# Reshaping a two-helix minibinder against a response regulator domain

The target is a response regulatory domain-containing protein from Alphaproteobacteria, and the sequence used here may be just one domain of it. The site centers on a strand, with a helix on either side and a few loops nearby. It combines exposed backbone and hydrophobic side chains with several basic residues.

Target sequence: MRDLIRSSYTSKVLHPVMPQTRKILVVEDNDFVRMQIVRYLIDAGYEVIEATDGSSAQEVLSSQVALIVLDVRMTPIDGFEFIKIVRGRDTRIPIILVTGDQNPDLLNEASKWNVSAVLMKPVHKDRLVKMVERAIGQTEKIR

Starting binder: SEEEERELLQKAYTFLVGEINNIEELLKEEKEILKEAKKTGDKKLYKRLKKVFKVNRKIVRKKQREAKKNEKKLLQ

Nothing here is measured at the bench: the structures and all effects on binding are computational predictions.

The binder's first helix runs along the target helix that spans Arg127 to Ile142. Its second helix covers the strand around Val118 and Met120 and reaches the helix bearing Leu107. The binder has 76 residues, and every target residue named below is numbered above 90. Each mutant is built on, and compared with, the best design so far, called the template.

## p.Leu8Glu

This swap is predicted to stabilize the complex. Neither leucine nor glutamate at this first-helix position holds a steady contact with the target. Farther away, binder Arg48 and Lys63 gain hydrogen bonds to the backbone of target Lys121 and Val115, respectively. An acid may suit this basic site, but the local contacts do not explain the gain. Glu8 enters the template.

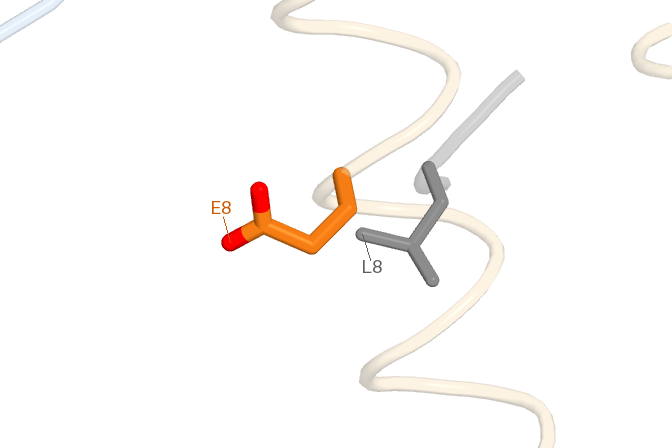
Close-up of p.Leu8Glu, with the old side chain gray and the new one orange; target residues, blue in these close-ups, are too distant to appear here. Only one of the repeated predictions is pictured each time, with dashes for its possible hydrogen bonds; some don't hold up in repeat predictions, and the text doesn't count them.

## p.Glu29Asp

Predicted affinity is lower with p.Glu29Asp. On the first helix, Glu29 forms salt bridges with target Lys130 and Arg134, whereas aspartate keeps no lasting contact. The bond from binder Arg48 to Lys121 also disappears. Aspartate has the same charge but is one methylene shorter, so the likely problem is reach. The template keeps Glu29.

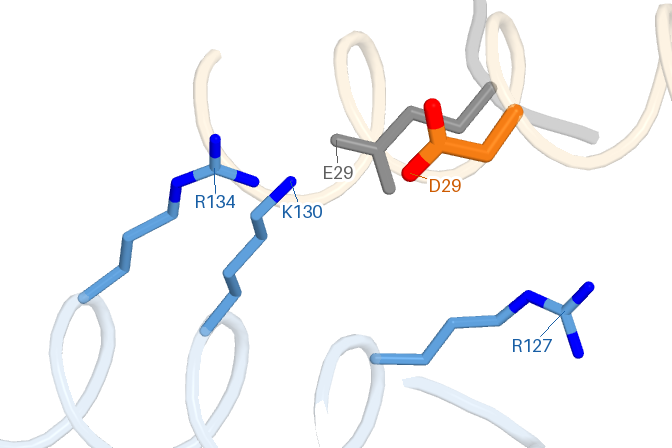
The p.Glu29Asp swap with target Arg127, Lys130 and Arg134.

## p.Ile33Glu

The p.Ile33Glu swap is computed to be favorable. Ile33, a turn farther along the helix, rests against target Arg127. Glutamate converts that contact into a salt bridge, while binder Glu30 gives up its own bridge to the same arginine. Binder Thr14, Glu19 and Asn22 also gain hydrogen bonds to target Gln138, Ser116 and Met131, respectively. An acid seems a better partner for Arg127 here, and may seat the whole helix better. Glu33 is carried forward.

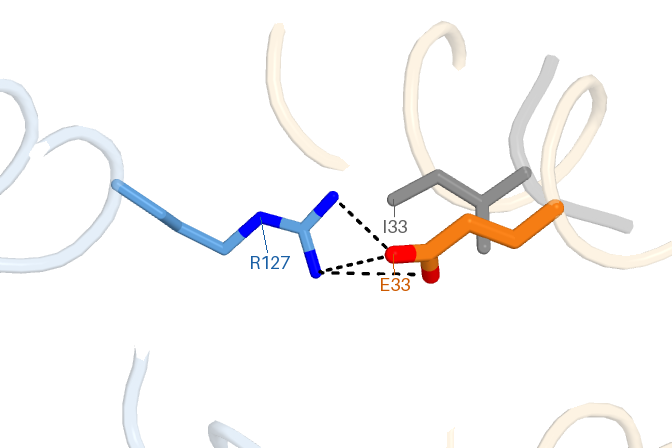
The p.Ile33Glu swap beside target Arg127.

## p.Thr40Ser

This mutant is predicted to be neutral. Position 40 makes no stable contact with the target as either residue, so removing a methyl group presumably has little to disturb. Thr40 stays.

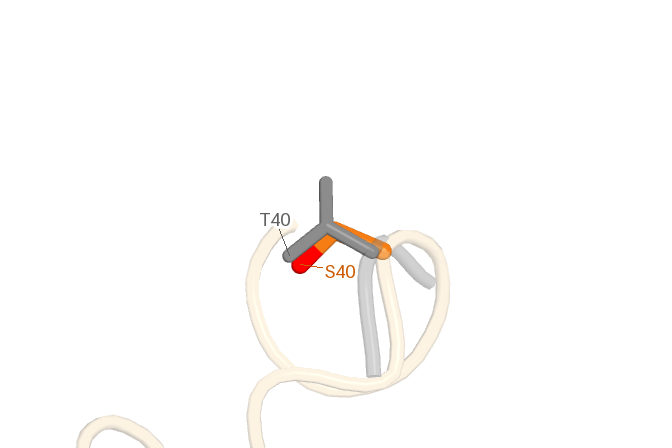
Close-up of p.Thr40Ser, with no target residue near enough to draw.

## p.Lys28Ala + p.Leu49Ile + p.Val60Ser

Together, these swaps are expected to help. Only position 49, on the second helix, steadily touches the target, and isoleucine lies against Met120 just as leucine does. Nearby packing shifts: binder Ile23 moves from target Ser116 to Ala117, Val55 moves from Val118 to Ser111, and Phe15 leaves Thr139. A small adjustment in how the helices sit could account for the gain, but no single swap can take the credit. All three join the template.

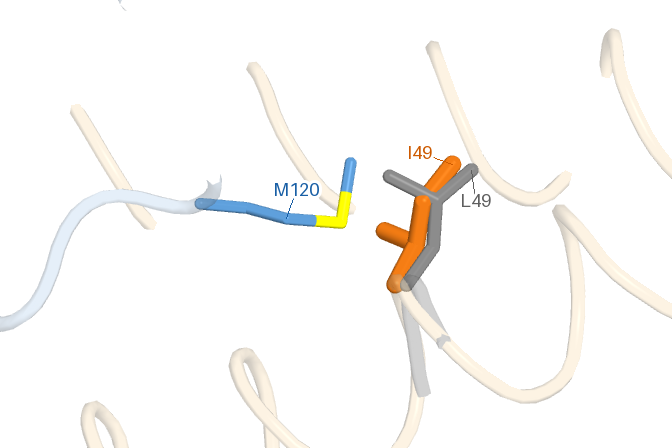
The p.Leu49Ile swap next to target Met120.

## p.Asn56Phe

The p.Asn56Phe swap is predicted to destabilize the complex severely. Asn56, on the second helix, sits against target Val118 and hydrogen-bonds to its backbone. With phenylalanine, the binder can no longer be placed reliably, so there are no new contacts to interpret. The ring cannot replace the amide's hydrogen bond and may also be too bulky. Asn56 is retained.

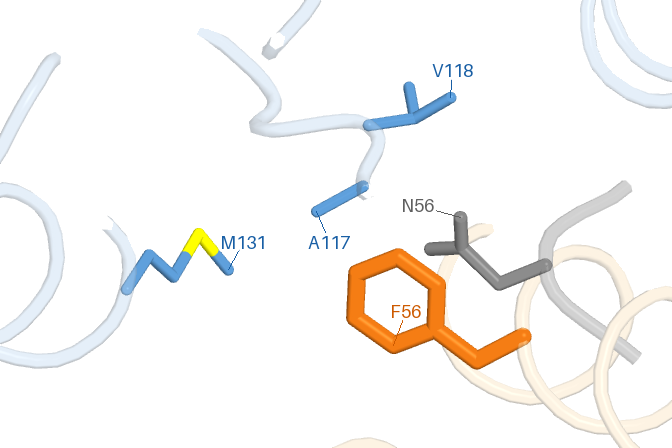
The p.Asn56Phe swap with target Ala117, Val118 and Met131.

## p.Glu30Lys

This charge reversal is expected to hurt. In the template, Glu30 only grazes target Val118 and Arg127, and lysine finds no steady partner. Binder Glu25 loses its packing on Arg134, Val52 loses Val118, and Val55 slips from Ser111 back to Val118. A positive charge near Arg127 is plausibly repulsive, even where direct contact is marginal. The template is unchanged.

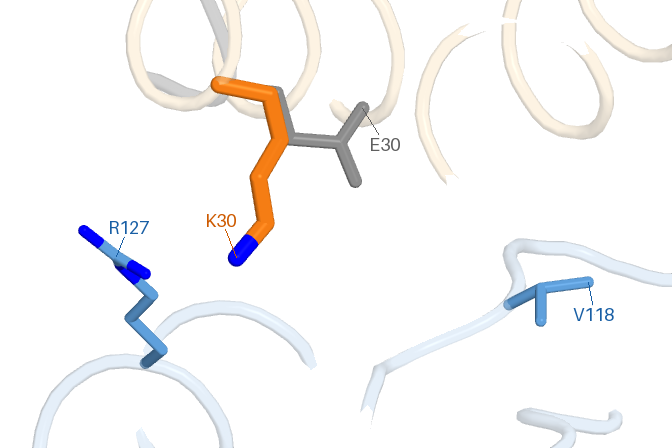
The p.Glu30Lys swap near target Val118 and Arg127.

## p.Ile23Leu

Predicted affinity is about the same with leucine at position 23. Both isomers pack from the first helix onto target Ala117, suggesting that the branching matters little. Binder Phe15 regains Thr139 while Val55 loses Ser111. Ile23 stays.

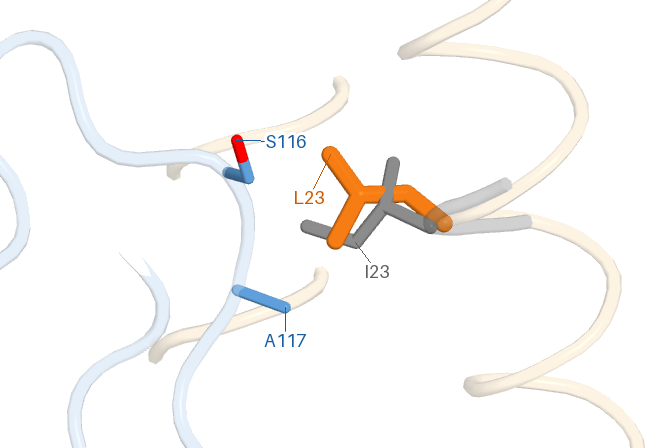
The p.Ile23Leu swap with target Ser116 and Ala117.

## p.Ile23Asn + p.Glu33Asp + p.Val55Ala

This combination is computed to be neutral. Asn23 trades packing on target Ala117 for a hydrogen bond to the Ser116 backbone. Asp33 still forms a salt bridge with Arg127, in contrast to the contacts lost on shortening Glu29. On the second helix, Ala55 keeps Leu107 but no longer reaches Ser111. Small gains and losses may cancel, and none of the swaps is kept.

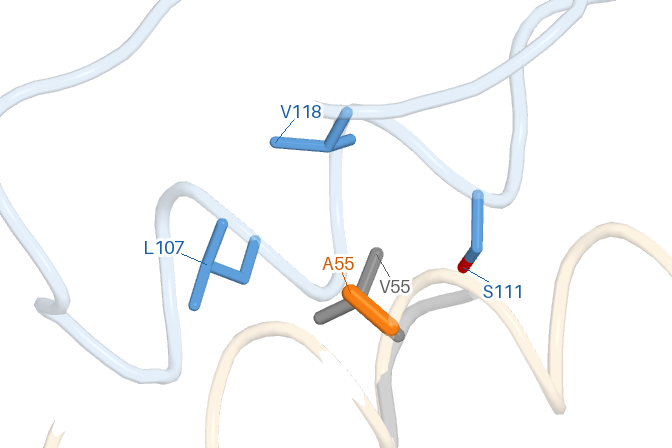
The p.Val55Ala swap with target Leu107, Ser111 and Val118.

## p.Asn22Trp + p.Arg48Asn + p.Lys51Gln

These swaps are predicted to be strongly deleterious. Asn22 lies against target Met131 and Arg134 and hydrogen-bonds to the Met131 backbone; tryptophan packs on Ser116 and Arg134 without that bond. Arg48 covers Gln102 and Met120 and bonds to the Lys121 backbone, whereas Asn48 contacts and bonds to Asp101. Lys51 bonds to the Gln102 backbone, while Gln51 merely brushes Pro104 and Leu107.

Losing backbone hydrogen bonds from both helices at once is a plausible cause, though the blame cannot be divided. The mutant is set aside.

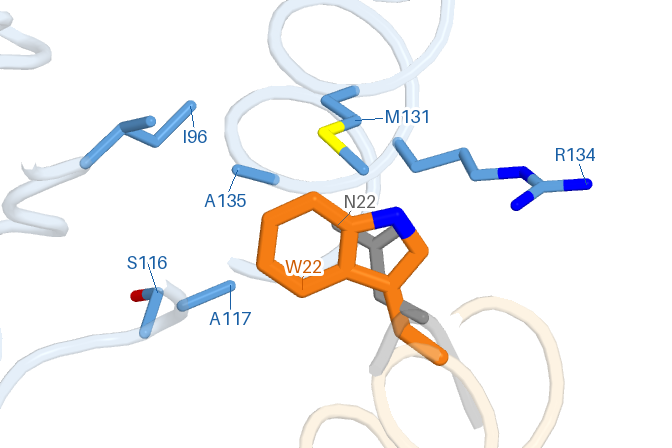
The p.Asn22Trp swap among target Ile96, Ser116, Ala117, Met131, Arg134 and Ala135.

## p.Leu26Glu

This swap is expected neither to help nor to hurt. Leu26, on the first helix, nestles against target Leu119, Arg127 and Met131. Glutamate keeps the packing on Leu119 and Met131 and forms a salt bridge with Arg127. However, binder Glu29 loses the bridges it makes to Arg127 and Lys130 in the template. The new acid appears to redistribute charge pairing without a net benefit, and Leu26 remains.

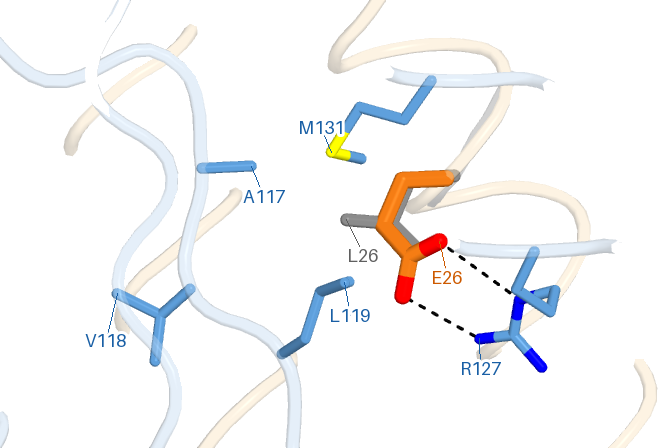
The p.Leu26Glu swap with target Ala117, Val118, Leu119, Arg127 and Met131.

## p.Asn22Gln + p.Ile23Pro + p.Lys58Pro

Predicted affinity is far lower for this mutant, and no dependable binding mode emerges. The swaps alter Asn22 at target Met131 and Arg134, Ile23 at Ala117, and Lys58, which bonds to Asn108 and lies against Ser111. Proline lacks the amide hydrogen needed within a helix, so placing one in each helix probably distorts the scaffold. The effect of Gln22 cannot be separated out. The template stands.

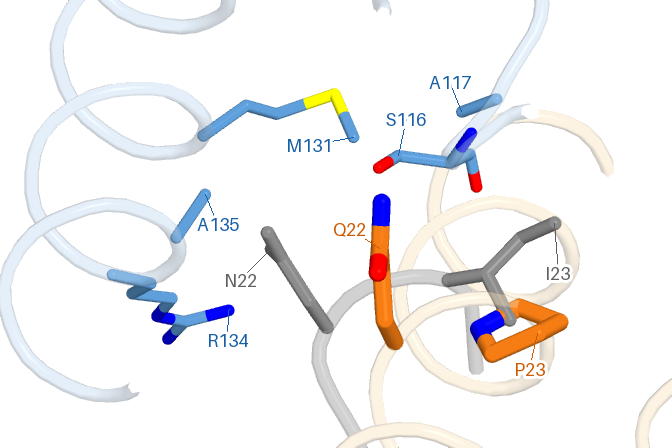
The p.Asn22Gln and p.Ile23Pro swaps, with the mutant laid onto the template's pose, near target Ser116, Ala117, Met131, Arg134 and Ala135.

## p.Ala12Trp + p.Ile23Ser + p.Leu45Val

This set is computed to be unfavorable. On the first helix, Ala12 only skims target Arg92, while tryptophan packs against both Thr91 and Arg92. Ser23, though, loses Ala117, and Val45 loses leucine's faint contact with Met120. Binder Ile49, Val55 and Lys63 also let go of Met120, Ser111 and Asn114, respectively. New packing at the edge seems not to compensate for a looser center, although no swap is isolated. None is adopted.

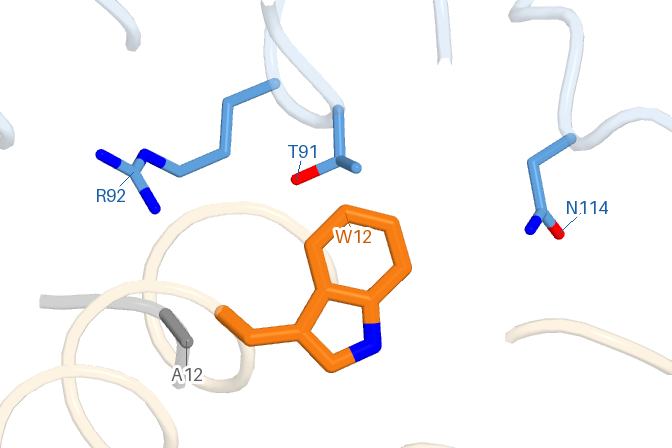
The p.Ala12Trp swap with target Thr91, Arg92 and Asn114.

## p.Thr14Asn + p.Gly18His + p.Val52His

The trio is predicted to be neutral. Asn14 touches target Ile142 as threonine does. Gly18 scarcely meets Gln138, whereas His18 packs on Gln138 and Ile142 and makes a backbone hydrogen bond with Gln138. On the second helix, His52 keeps valine's contact with Met120 but exchanges Val118 for Leu107. Binder Glu29 also loses its bridge to Lys130. The added contacts may simply offset the lost ones, and the template is unchanged.

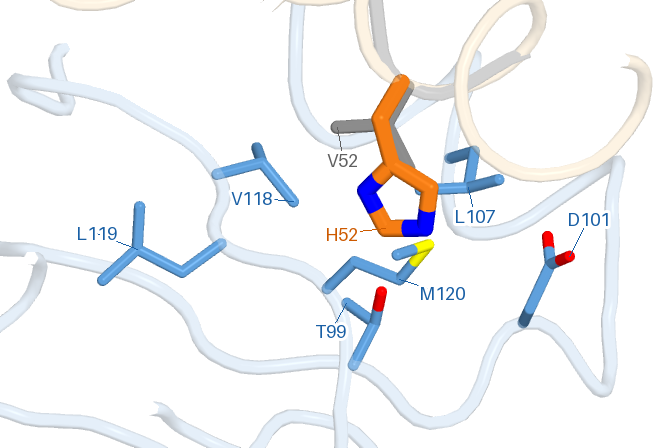
The p.Val52His swap, with the old binder laid onto the new pose, among target Thr99, Asp101, Leu107, Val118, Leu119 and Met120.

## p.Ile49Val

Predicted affinity holds level with p.Ile49Val. The smaller side chain still rests on target Met120, as isoleucine and leucine do. This position seems to accept a range of aliphatic residues. Ile49 stays.

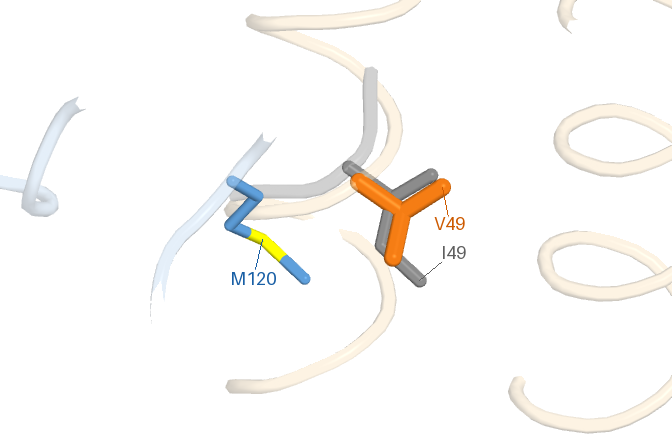
The p.Ile49Val swap beside target Met120.

## p.Arg48Thr

This swap is computed to be neutral. Threonine preserves arginine's packing on target Gln102 and Met120 but drops the hydrogen bond to the Lys121 backbone, and binder Val52 loses Met120. That bond therefore looks dispensable, and its loss alone is unlikely to explain the large predicted penalty in the mutant containing Asn48. Arg48 is kept.

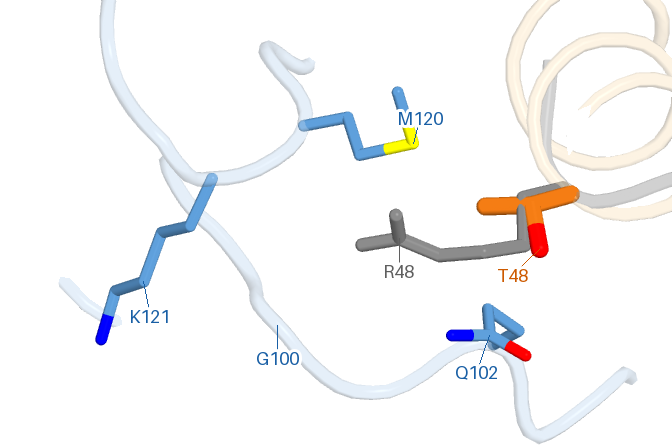
The p.Arg48Thr swap with target Gly100, Gln102, Met120 and Lys121.

## p.Asn56Ala

The p.Asn56Ala swap is predicted to destabilize the complex greatly. Alanine loses both the packing on target Val118 and the hydrogen bond to its backbone. The first helix is affected too: Asn22 loses its bond to Met131, and Ile23 slides from Ala117 to Ser116. Since both a small and a large nonpolar residue fare badly here, bulk alone is not the explanation. The missing amide, which probably holds the binder in register with the strand, is the likelier cause. Asn56 remains.

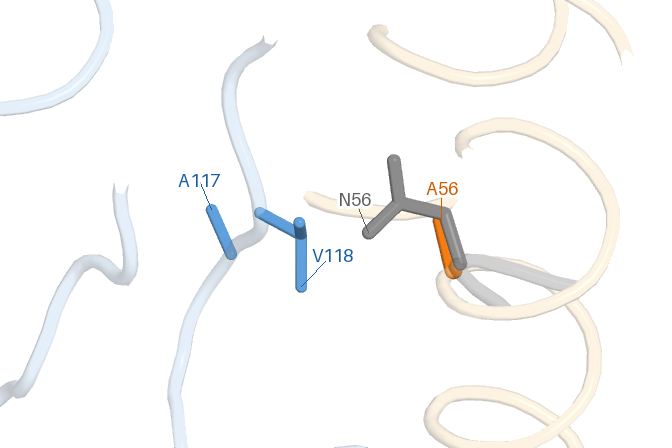
The p.Asn56Ala swap with target Ala117 and Val118.

## The resulting design

The best design carries p.Leu8Glu + p.Lys28Ala + p.Ile33Glu + p.Leu49Ile + p.Val60Ser. Its predicted affinity is far higher than that of the starting binder, and its interface is modelled with confidence. In this model Glu8 forms a salt bridge with target Arg92, a contact that is not steady when the swap first appears.

Final binder: SEEEEREELQKAYTFLVGEINNIEELLAEEKEELKEAKKTGDKKLYKRIKKVFKVNRKISRKKQREAKKNEKKLLQ

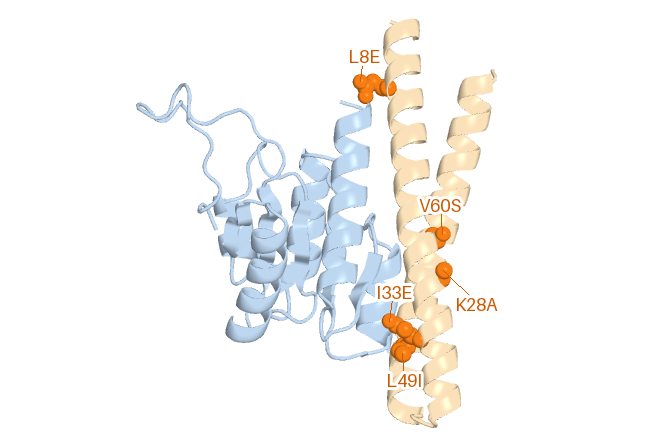
The whole final complex, with the target pale blue, the binder pale orange and the side chains that differ from the start as orange spheres.

## What this target wants from a binder

Above all, the predictions favor an asparagine at binder position 56, bonded to the backbone of target Val118. Asn22 makes a similar bond to Met131 and looks worth preserving, although it is only ever changed alongside other residues.

They also favor acids facing the target's basic patch. Position 29 appears to need glutamate's length, and position 33 does better with glutamate than with isoleucine against Arg127. Glutamate is preferred over leucine at position 8 as well, near Arg92, while an extra acid at position 26 brings no predicted gain.

The packing positions are more forgiving. Modest aliphatic side chains at 23, 49, 52 and 55 cover target Ala117, Met120, Val118 and Leu107, with some room for substitution, and position 48 tolerates threonine. The predictions argue against nonpolar replacements for Asn56, a shortened acid at 29, a positive charge at 30 and, most likely, prolines within either helix.